# Design review: a minibinder for an ACT domain-containing protein

The target is an ACT domain-containing protein from Negativicutes.

Target sequence: MNTIQQISTFVENRPGAFREILQVIQANNINIKALSIADTADFGILRFIVANPDQLGEILREAGFIVKRTPVLAITIGDKPGNLLTYVNKLSEAGINIEYVYAFTTAIENVAKVVMKVDDIERAVTTLSNDKEIKECLQAKENVDFYW

Starting binder sequence: SSLPDYLTDDELYIILRFVRKGAKEGDREKLAKELVEFLEKSLKEKGIKPKIWSEKDDDGDYFIFIDIDNGESFVLKVFLDEKGKIAVKEVKN

Modelled complex:
Amino acid sequence: MNTIQQISTFVENRPGAFREILQVIQANNINIKALSIADTADFGILRFIVANPDQLGEILREAGFIVKRTPVLAITIGDKPGNLLTYVNKLSEAGINIEYVYAFTTAIENVAKVVMKVDDIERAVTTLSNDKEIKECLQAKENVDFYW
Amino acid sequence: SSLPDYLTDDELYIILRFVRKGAKEGDREKLAKELVEFLEKSLKEKGIKPKIWSEKDDDGDYFIFIDIDNGESFVLKVFLDEKGKIAVKEVKN
Repeated sequence: MNTIQQISTFVENRPGAFREILQVIQANNINIKALSIADTADFGILRFIVANPDQLGEILREAGFIVKRTPVLAITIGDKPGNLLTYVNKLSEAGINIEYVYAFTTAIENVAKVVMKVDDIERAVTTLSNDKEIKECLQAKENVDFYW
Repeated sequence: SSLPDYLTDDELYIILRFVRKGAKEGDREKLAKELVEFLEKSLKEKGIKPKIWSEKDDDGDYFIFIDIDNGESFVLKVFLDEKGKIAVKEVKN
């Protein structure tokens, strides 16, 4: 279970705004590992997971976009029912709020990568890293390469 | 680091609404004052002790200077873009 840096940027909720950001990313040969879009009435929040978040952040800032780095949990879960719920239950029992979650499939069958934004990242890492049930889940997945 | 790293998504959303309102009203001075007040309040609520002020340059642009108690400093520029519309960006110190 890892903490990683998410890159967030805000765009006007209008045609072509997302394309403009993707064009900048493409021009700099950056691979997007995961993407989430959250819409509001006036703006969209684009959330990116990339191999080098500082590089992406600098490129987007130089292009004139508002860029925020946000620490998030990065977890790998298997195909067993209730695997994600185990993580959610442990965080809930510790009183840690999950603000949002997004996931994507990998090329590795029966493995999903999940990103979680929580209100207390340091306490979340401590809680999950010390949990016996979580440790057993992680041991079962230690041989799976995590390509970020 | 950059200034948005110290702000929540909701606070950044509010800042963007100020910028949109400022662009409609065409008043860079008013926008700069609103941003200074909002940033000071937002950072203080997080337990950060900011020193924030603004200065106008000869072109009518406003620079907002933010010093925080960990020694980091940030500068925002309130300016007119190539279409003459009020815009805001973070500039290097």

Every structure and every change in binding described here comes from computation, not measurement.

## 1. P4Q

The starting design is the first reference, and its loop residue P4 rests against target I66, V67 and K68. Introduced into the binder, P4Q gives a predicted affinity that is severely compromised. The variant has no reliable modelled placement, so its contacts are unknown. A flexible, polar glutamine is probably a poor cover for the hydrophobic surface around target I66.

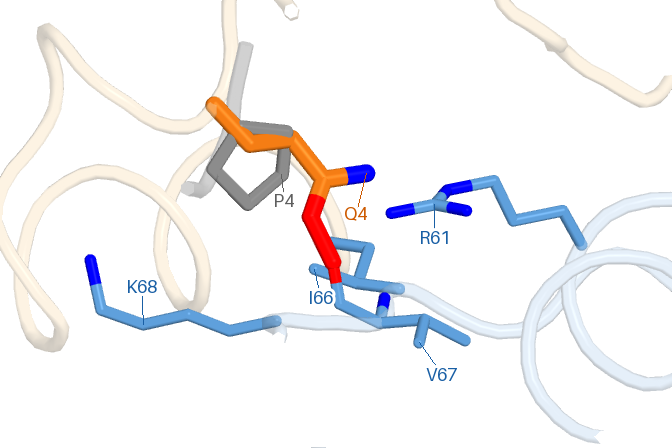
Binder swap P4Q beside target R61, I66, V67 and K68, with the old side chain gray, the new one orange and target residues blue. Throughout, dashed lines are the polar contacts of just the one model drawn; the text goes by what most predictions agree on, which may be fewer bonds.

## 2. D5N

D5N removes the charge from a binder loop residue that lies against target R69, forms a salt bridge with it and hydrogen bonds to its backbone. The predicted outcome for binding is a decline. N5 keeps only the backbone hydrogen bond, while binder L12 shifts from target K68 to I66. Since asparagine is close to aspartate in shape, the missing charge is the likely cause.

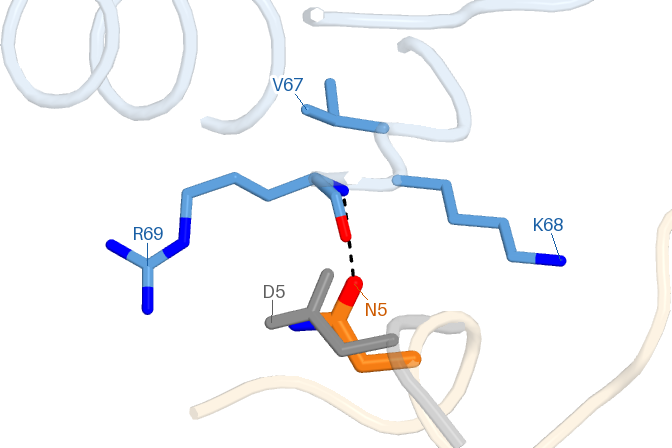
Binder swap D5N with target V67, K68 and R69.

## 3. L16S

L16, on the binder's first helix, sits against target F10, F43 and I66. The binder bearing L16S is predicted to stick far less well than the reference. No dependable bound structure emerges. A small, polar serine would presumably leave this hydrophobic cluster uncovered.

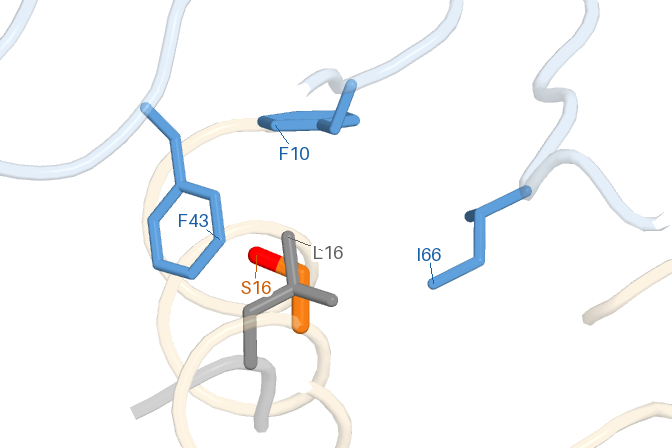
Binder swap L16S, overlaid on the reference pose, with target F10, F43 and I66.

## 4. D5Y

Variant D5Y puts an aromatic ring in place of the binder aspartate paired with target R69. Computed affinity decreases relative to the reference. The binding geometry is uncertain, but tyrosine's bulk seems to be no substitute for a negative charge beside the arginine.

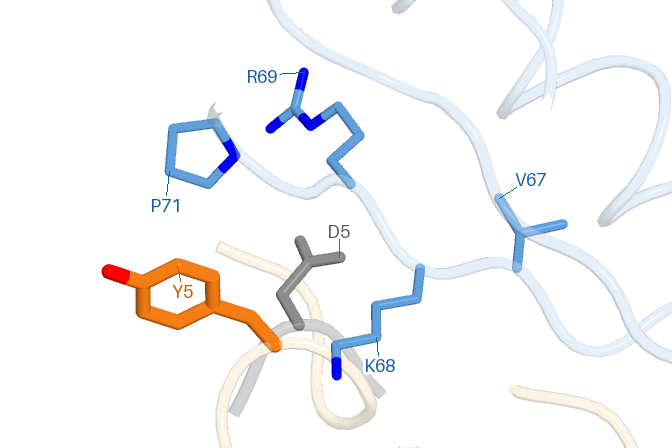
Binder swap D5Y with target V67, K68, R69 and P71.

## 5. L12Q

L12, in the binder's first helix, touches target F10 and K68. Swapping it for glutamine gives a much weaker predicted affinity. The complex cannot be modelled with confidence. A plausible reason is that an amide pressed against target F10 gives up water without finding hydrogen bond partners in return.

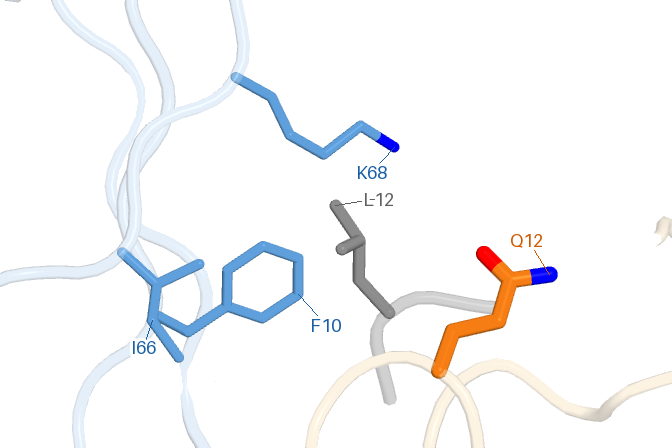
Binder swap L12Q with target F10, I66 and K68.

## 6. S1N

S1N alters the binder's N-terminal residue, which hydrogen bonds to target R69. The result is essentially no change in predicted binding, and the reference keeps its serine. N1 also hydrogen bonds to R69, suggesting that either small polar side chain serves here.

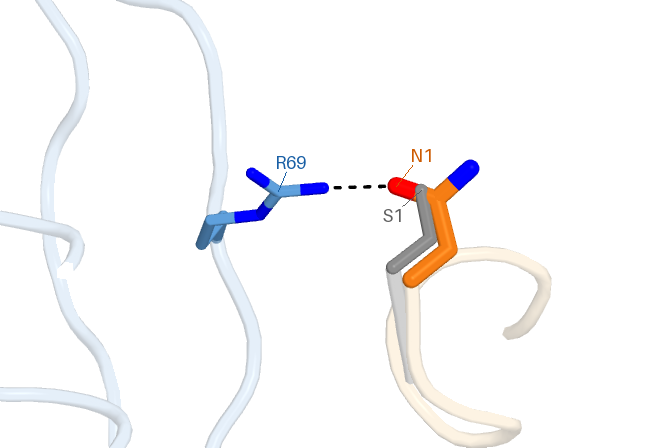
Binder swap S1N with target R69.

## 7. D5H

D5H places histidine at the binder loop position that engages both the side chain and backbone of target R69. This binder is expected to hold the target less well than the reference.

H5 makes no lasting contact. Elsewhere, binder D9 loses its salt bridge to target R47, binder R20 loses packing against target D42 but pairs with target E12, and binder L12 reaches target I66. Histidine is mostly neutral, so loss of the negative charge could explain this result as well as D5N and D5Y.

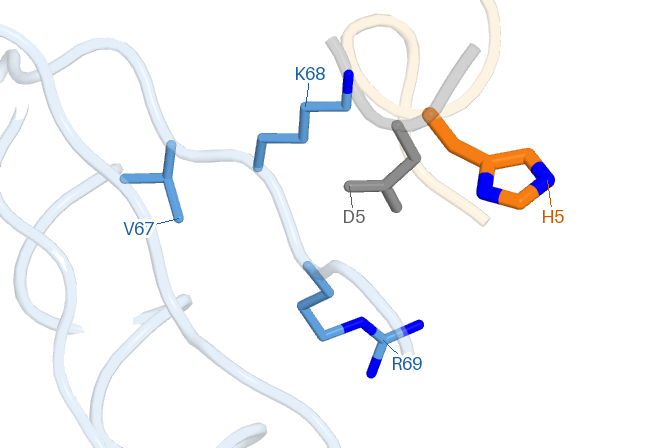
Binder swap D5H with target V67, K68 and R69.

## 8. T8I and R20I

This variant combines T8I and R20I. Binder loop residue T8 only grazes target K68, whereas R20, on the first helix, lies against target D42 and F43, with a salt bridge to D42 and a hydrogen bond to its backbone.

Predicted affinity falls far below that of the reference. There is no trustworthy model of the new contacts. Losing the arginine's polar interactions is the more obvious suspect, but the effects of the swaps cannot be separated.

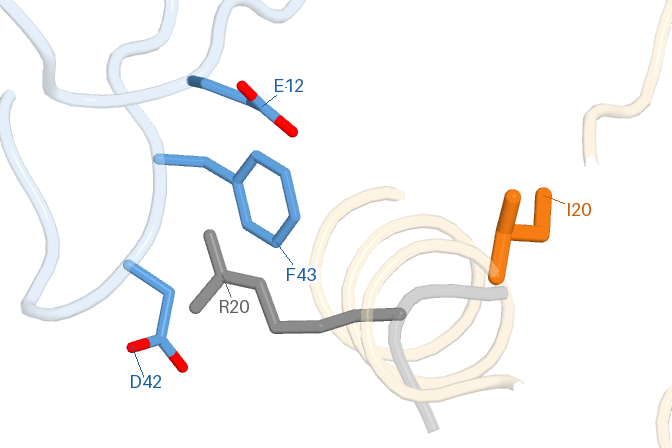
Binder swap R20I, overlaid on the reference pose, with target E12, D42 and F43.

## 9. L12T

L12T shortens the binder side chain that meets target F10 and K68. The swap leaves modelled affinity compromised.

T12 retains F10 but loses K68. Binder Y13 gives up its hydrogen bond to target D42 and gains contact with target F10 and I45. Target V67 loses contact with binder P4, while its backbone gains a hydrogen bond with binder S2. Threonine may preserve part of leucine's nonpolar packing, which would explain why it costs less than glutamine.

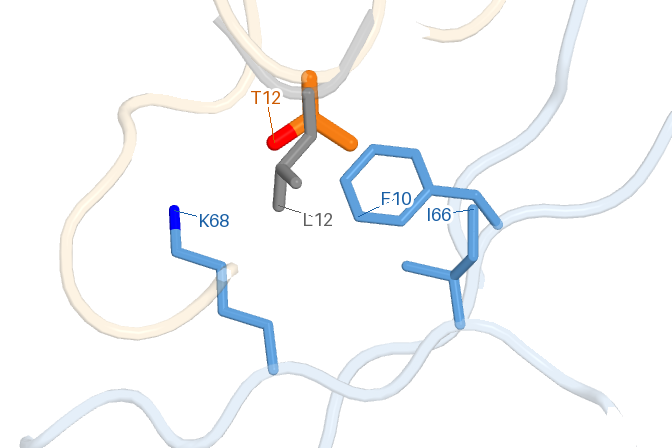
Binder swap L12T with target F10, I66 and K68.

## 10. P4F

P4F replaces the binder proline lying along target I66, V67 and K68 with phenylalanine. The predicted outcome is an improvement in binding, and this variant becomes the reference.

F4 contacts only I66, so the gain does not come from reaching more residues. A large nonpolar ring may cover that isoleucine more effectively, a reading consistent with the poor result for glutamine.

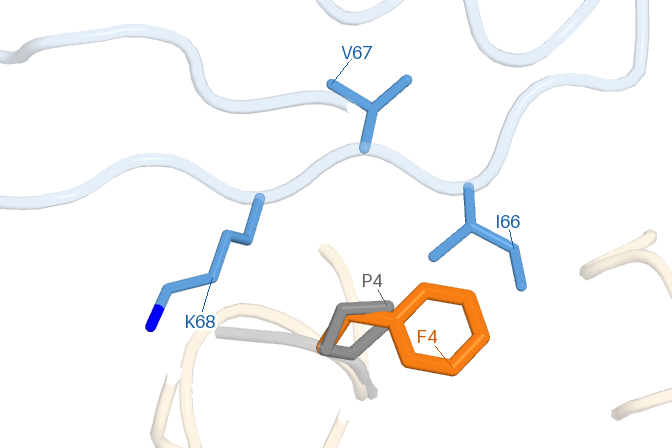
Binder swap P4F with target I66, V67 and K68.

## 11. D5N alongside F4

In the new reference, binder D5 still has its packing, salt bridge and backbone hydrogen bond with target R69. The binder bearing D5N is predicted to stick less well than this reference. Again only the hydrogen bond survives, and new contacts from binder E90 and K92 to target R61 do not make up the difference. The preference for a negative charge appears to hold with either neighbour at position 4.

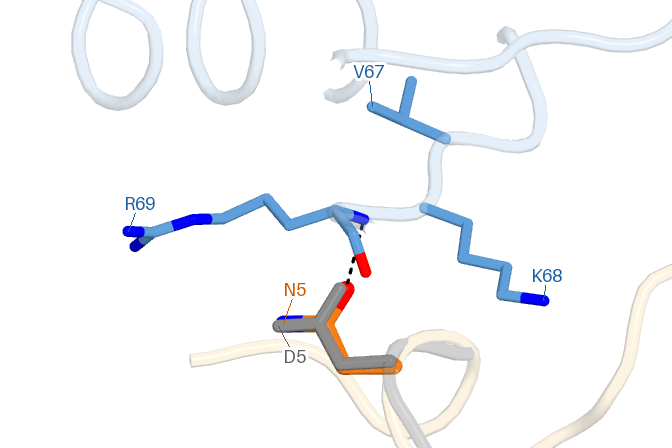
Binder swap D5N with target V67, K68 and R69.

## 12. Y13F and K92P

This variant pairs Y13F with K92P. In the reference, binder Y13 projects from the first helix onto target T40 and F43, while binder loop residue K92 has no persistent target contact. Computed affinity increases, and both swaps pass into the reference.

F13 nestles against target F10, F43 and I45, and P92 stays off the target. Binder R17 gains contact with target F43 and binder K89 with target G64, although the salt bridge from binder D9 to target R47 disappears. Removing the hydroxyl may suit the ring to its hydrophobic surroundings, and proline may stiffen its loop, but neither swap is tested alone.

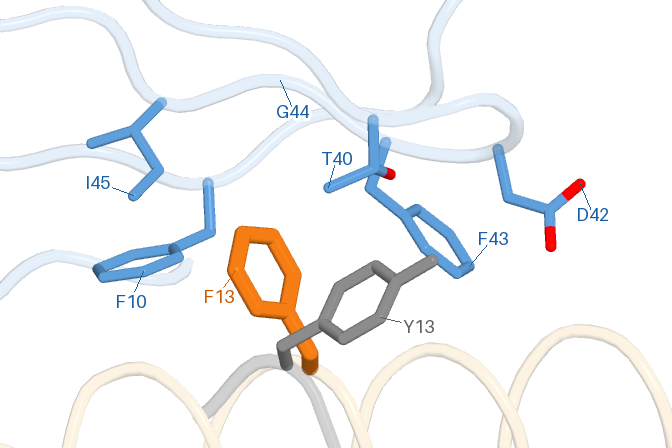
Binder swap Y13F with target F10, T40, D42, F43, G44 and I45.

## 13. R20M

Binder R20 leans on target D42 and F43, holding D42 through a salt bridge and a backbone hydrogen bond. Introducing R20M gives a weaker predicted affinity.

M20 touches target E12 and F43 but lets go of D42. Salt bridges form from binder D9 to target R47 and from binder R17 to target D42, without offsetting the loss. Nonpolar contact alone seems insufficient at position 20, in keeping with the variant containing R20I.

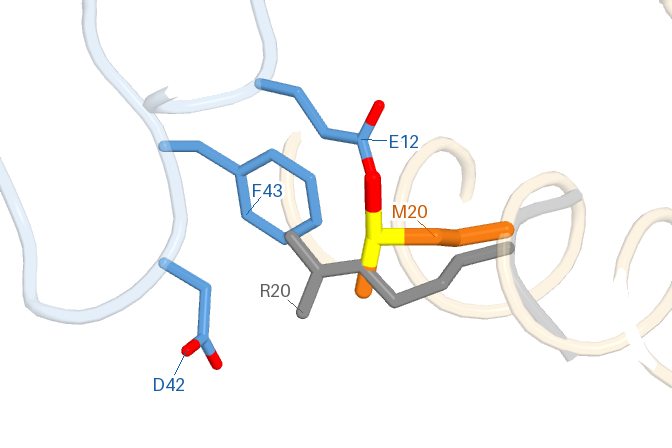
Binder swap R20M with target E12, D42 and F43.

## 14. L12I

L12I moves the branch point of a binder side chain that now contacts target F10, I66 and K68. The computed outcome is stronger binding, and the swap is carried forward.

I12 keeps F10 and K68. Binder S2 gains a hydrogen bond to the backbone of target V67, binder D9 regains its salt bridge to target R47, and binder L16 loses target F10. Unlike glutamine and threonine, isoleucine is wholly nonpolar, and its shape may let the helix seat more favorably.

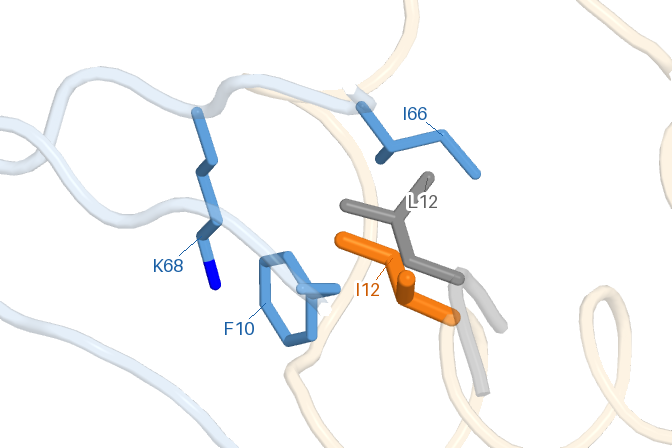
Binder swap L12I with target F10, I66 and K68.

## 15. F4A and I14N

Binder F4 covers target I66, while I14, on the binder's first helix, makes no sustained contact with the target. The binder bearing F4A and I14N is expected to stick far less well than the reference.

A4 touches target K68 instead of I66, and N14 remains outside the interface. Packing is lost between binder D5 and target R69 and between binder R20 and target D42, though binder R17 forms a salt bridge to D42. Uncovering I66 may be costly, and asparagine may destabilize the helix; either or both could be responsible.

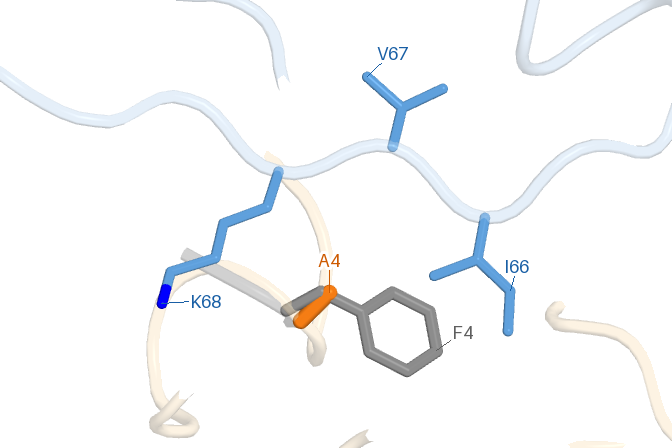
Binder swap F4A with target I66, V67 and K68.

## 16. L16V and K85R

This variant carries L16V and K85R. Binder L16 spans target F43 and I66, and K85, on the binder's fourth strand, has no regular partner on the target. Predicted affinity decreases relative to the reference.

V16 reaches only F43, R85 merely brushes target E12, and binder R20 loses its hydrogen bond to the backbone of target D42. Valine is probably too short to span the patch, which would agree with L16S, although K85R may contribute.

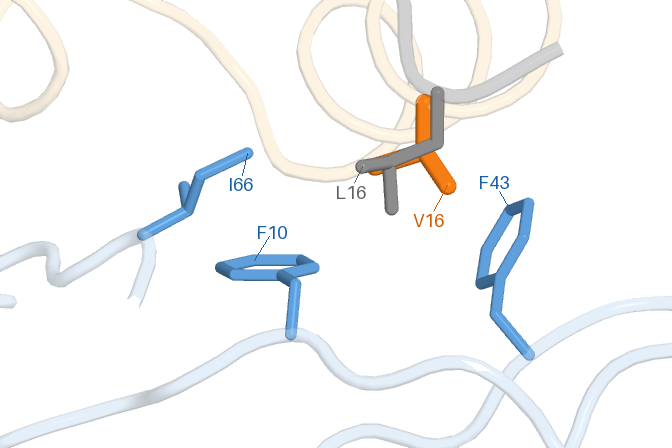
Binder swap L16V with target F10, F43 and I66.

## What the predictions favor

The best design is variant 14, which carries P4F, L12I, Y13F and K92P. It is predicted to bind far better than the starting design, and its interface is modelled with confidence.

Final binder sequence: SSLFDYLTDDEIFIILRFVRKGAKEGDREKLAKELVEFLEKSLKEKGIKPKIWSEKDDDGDYFIFIDIDNGESFVLKVFLDEKGKIAVKEVPN

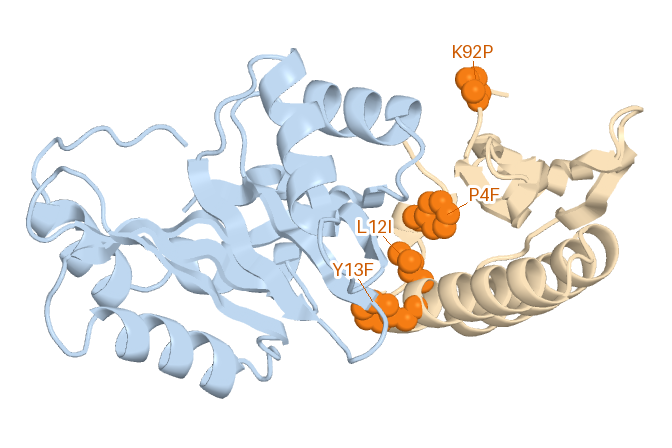
The final complex, with the target pale blue, the binder pale orange and side chains that differ from the start as orange spheres.

The predictions favor a nonpolar binder surface over target F10, F43, I45 and I66. That means phenylalanine at binder position 4, isoleucine ahead of leucine at 12, and leucine's reach at 16. Phenylalanine fits at 13, although its benefit is seen only together with K92P.

Around this core, they favor complementary charges: binder D5 beside target R69, binder R20 against target D42, and binder D9 paired with target R47 and K68. D5 keeps its packing and backbone hydrogen bond in the final model, though not its salt bridge, and the case for D9 rests on contacts alone. Binder position 1 accepts serine or asparagine.

The swaps to avoid, on these predictions, are polar or undersized side chains at binder positions 4, 12 and 16, and uncharged replacements for D5 or R20.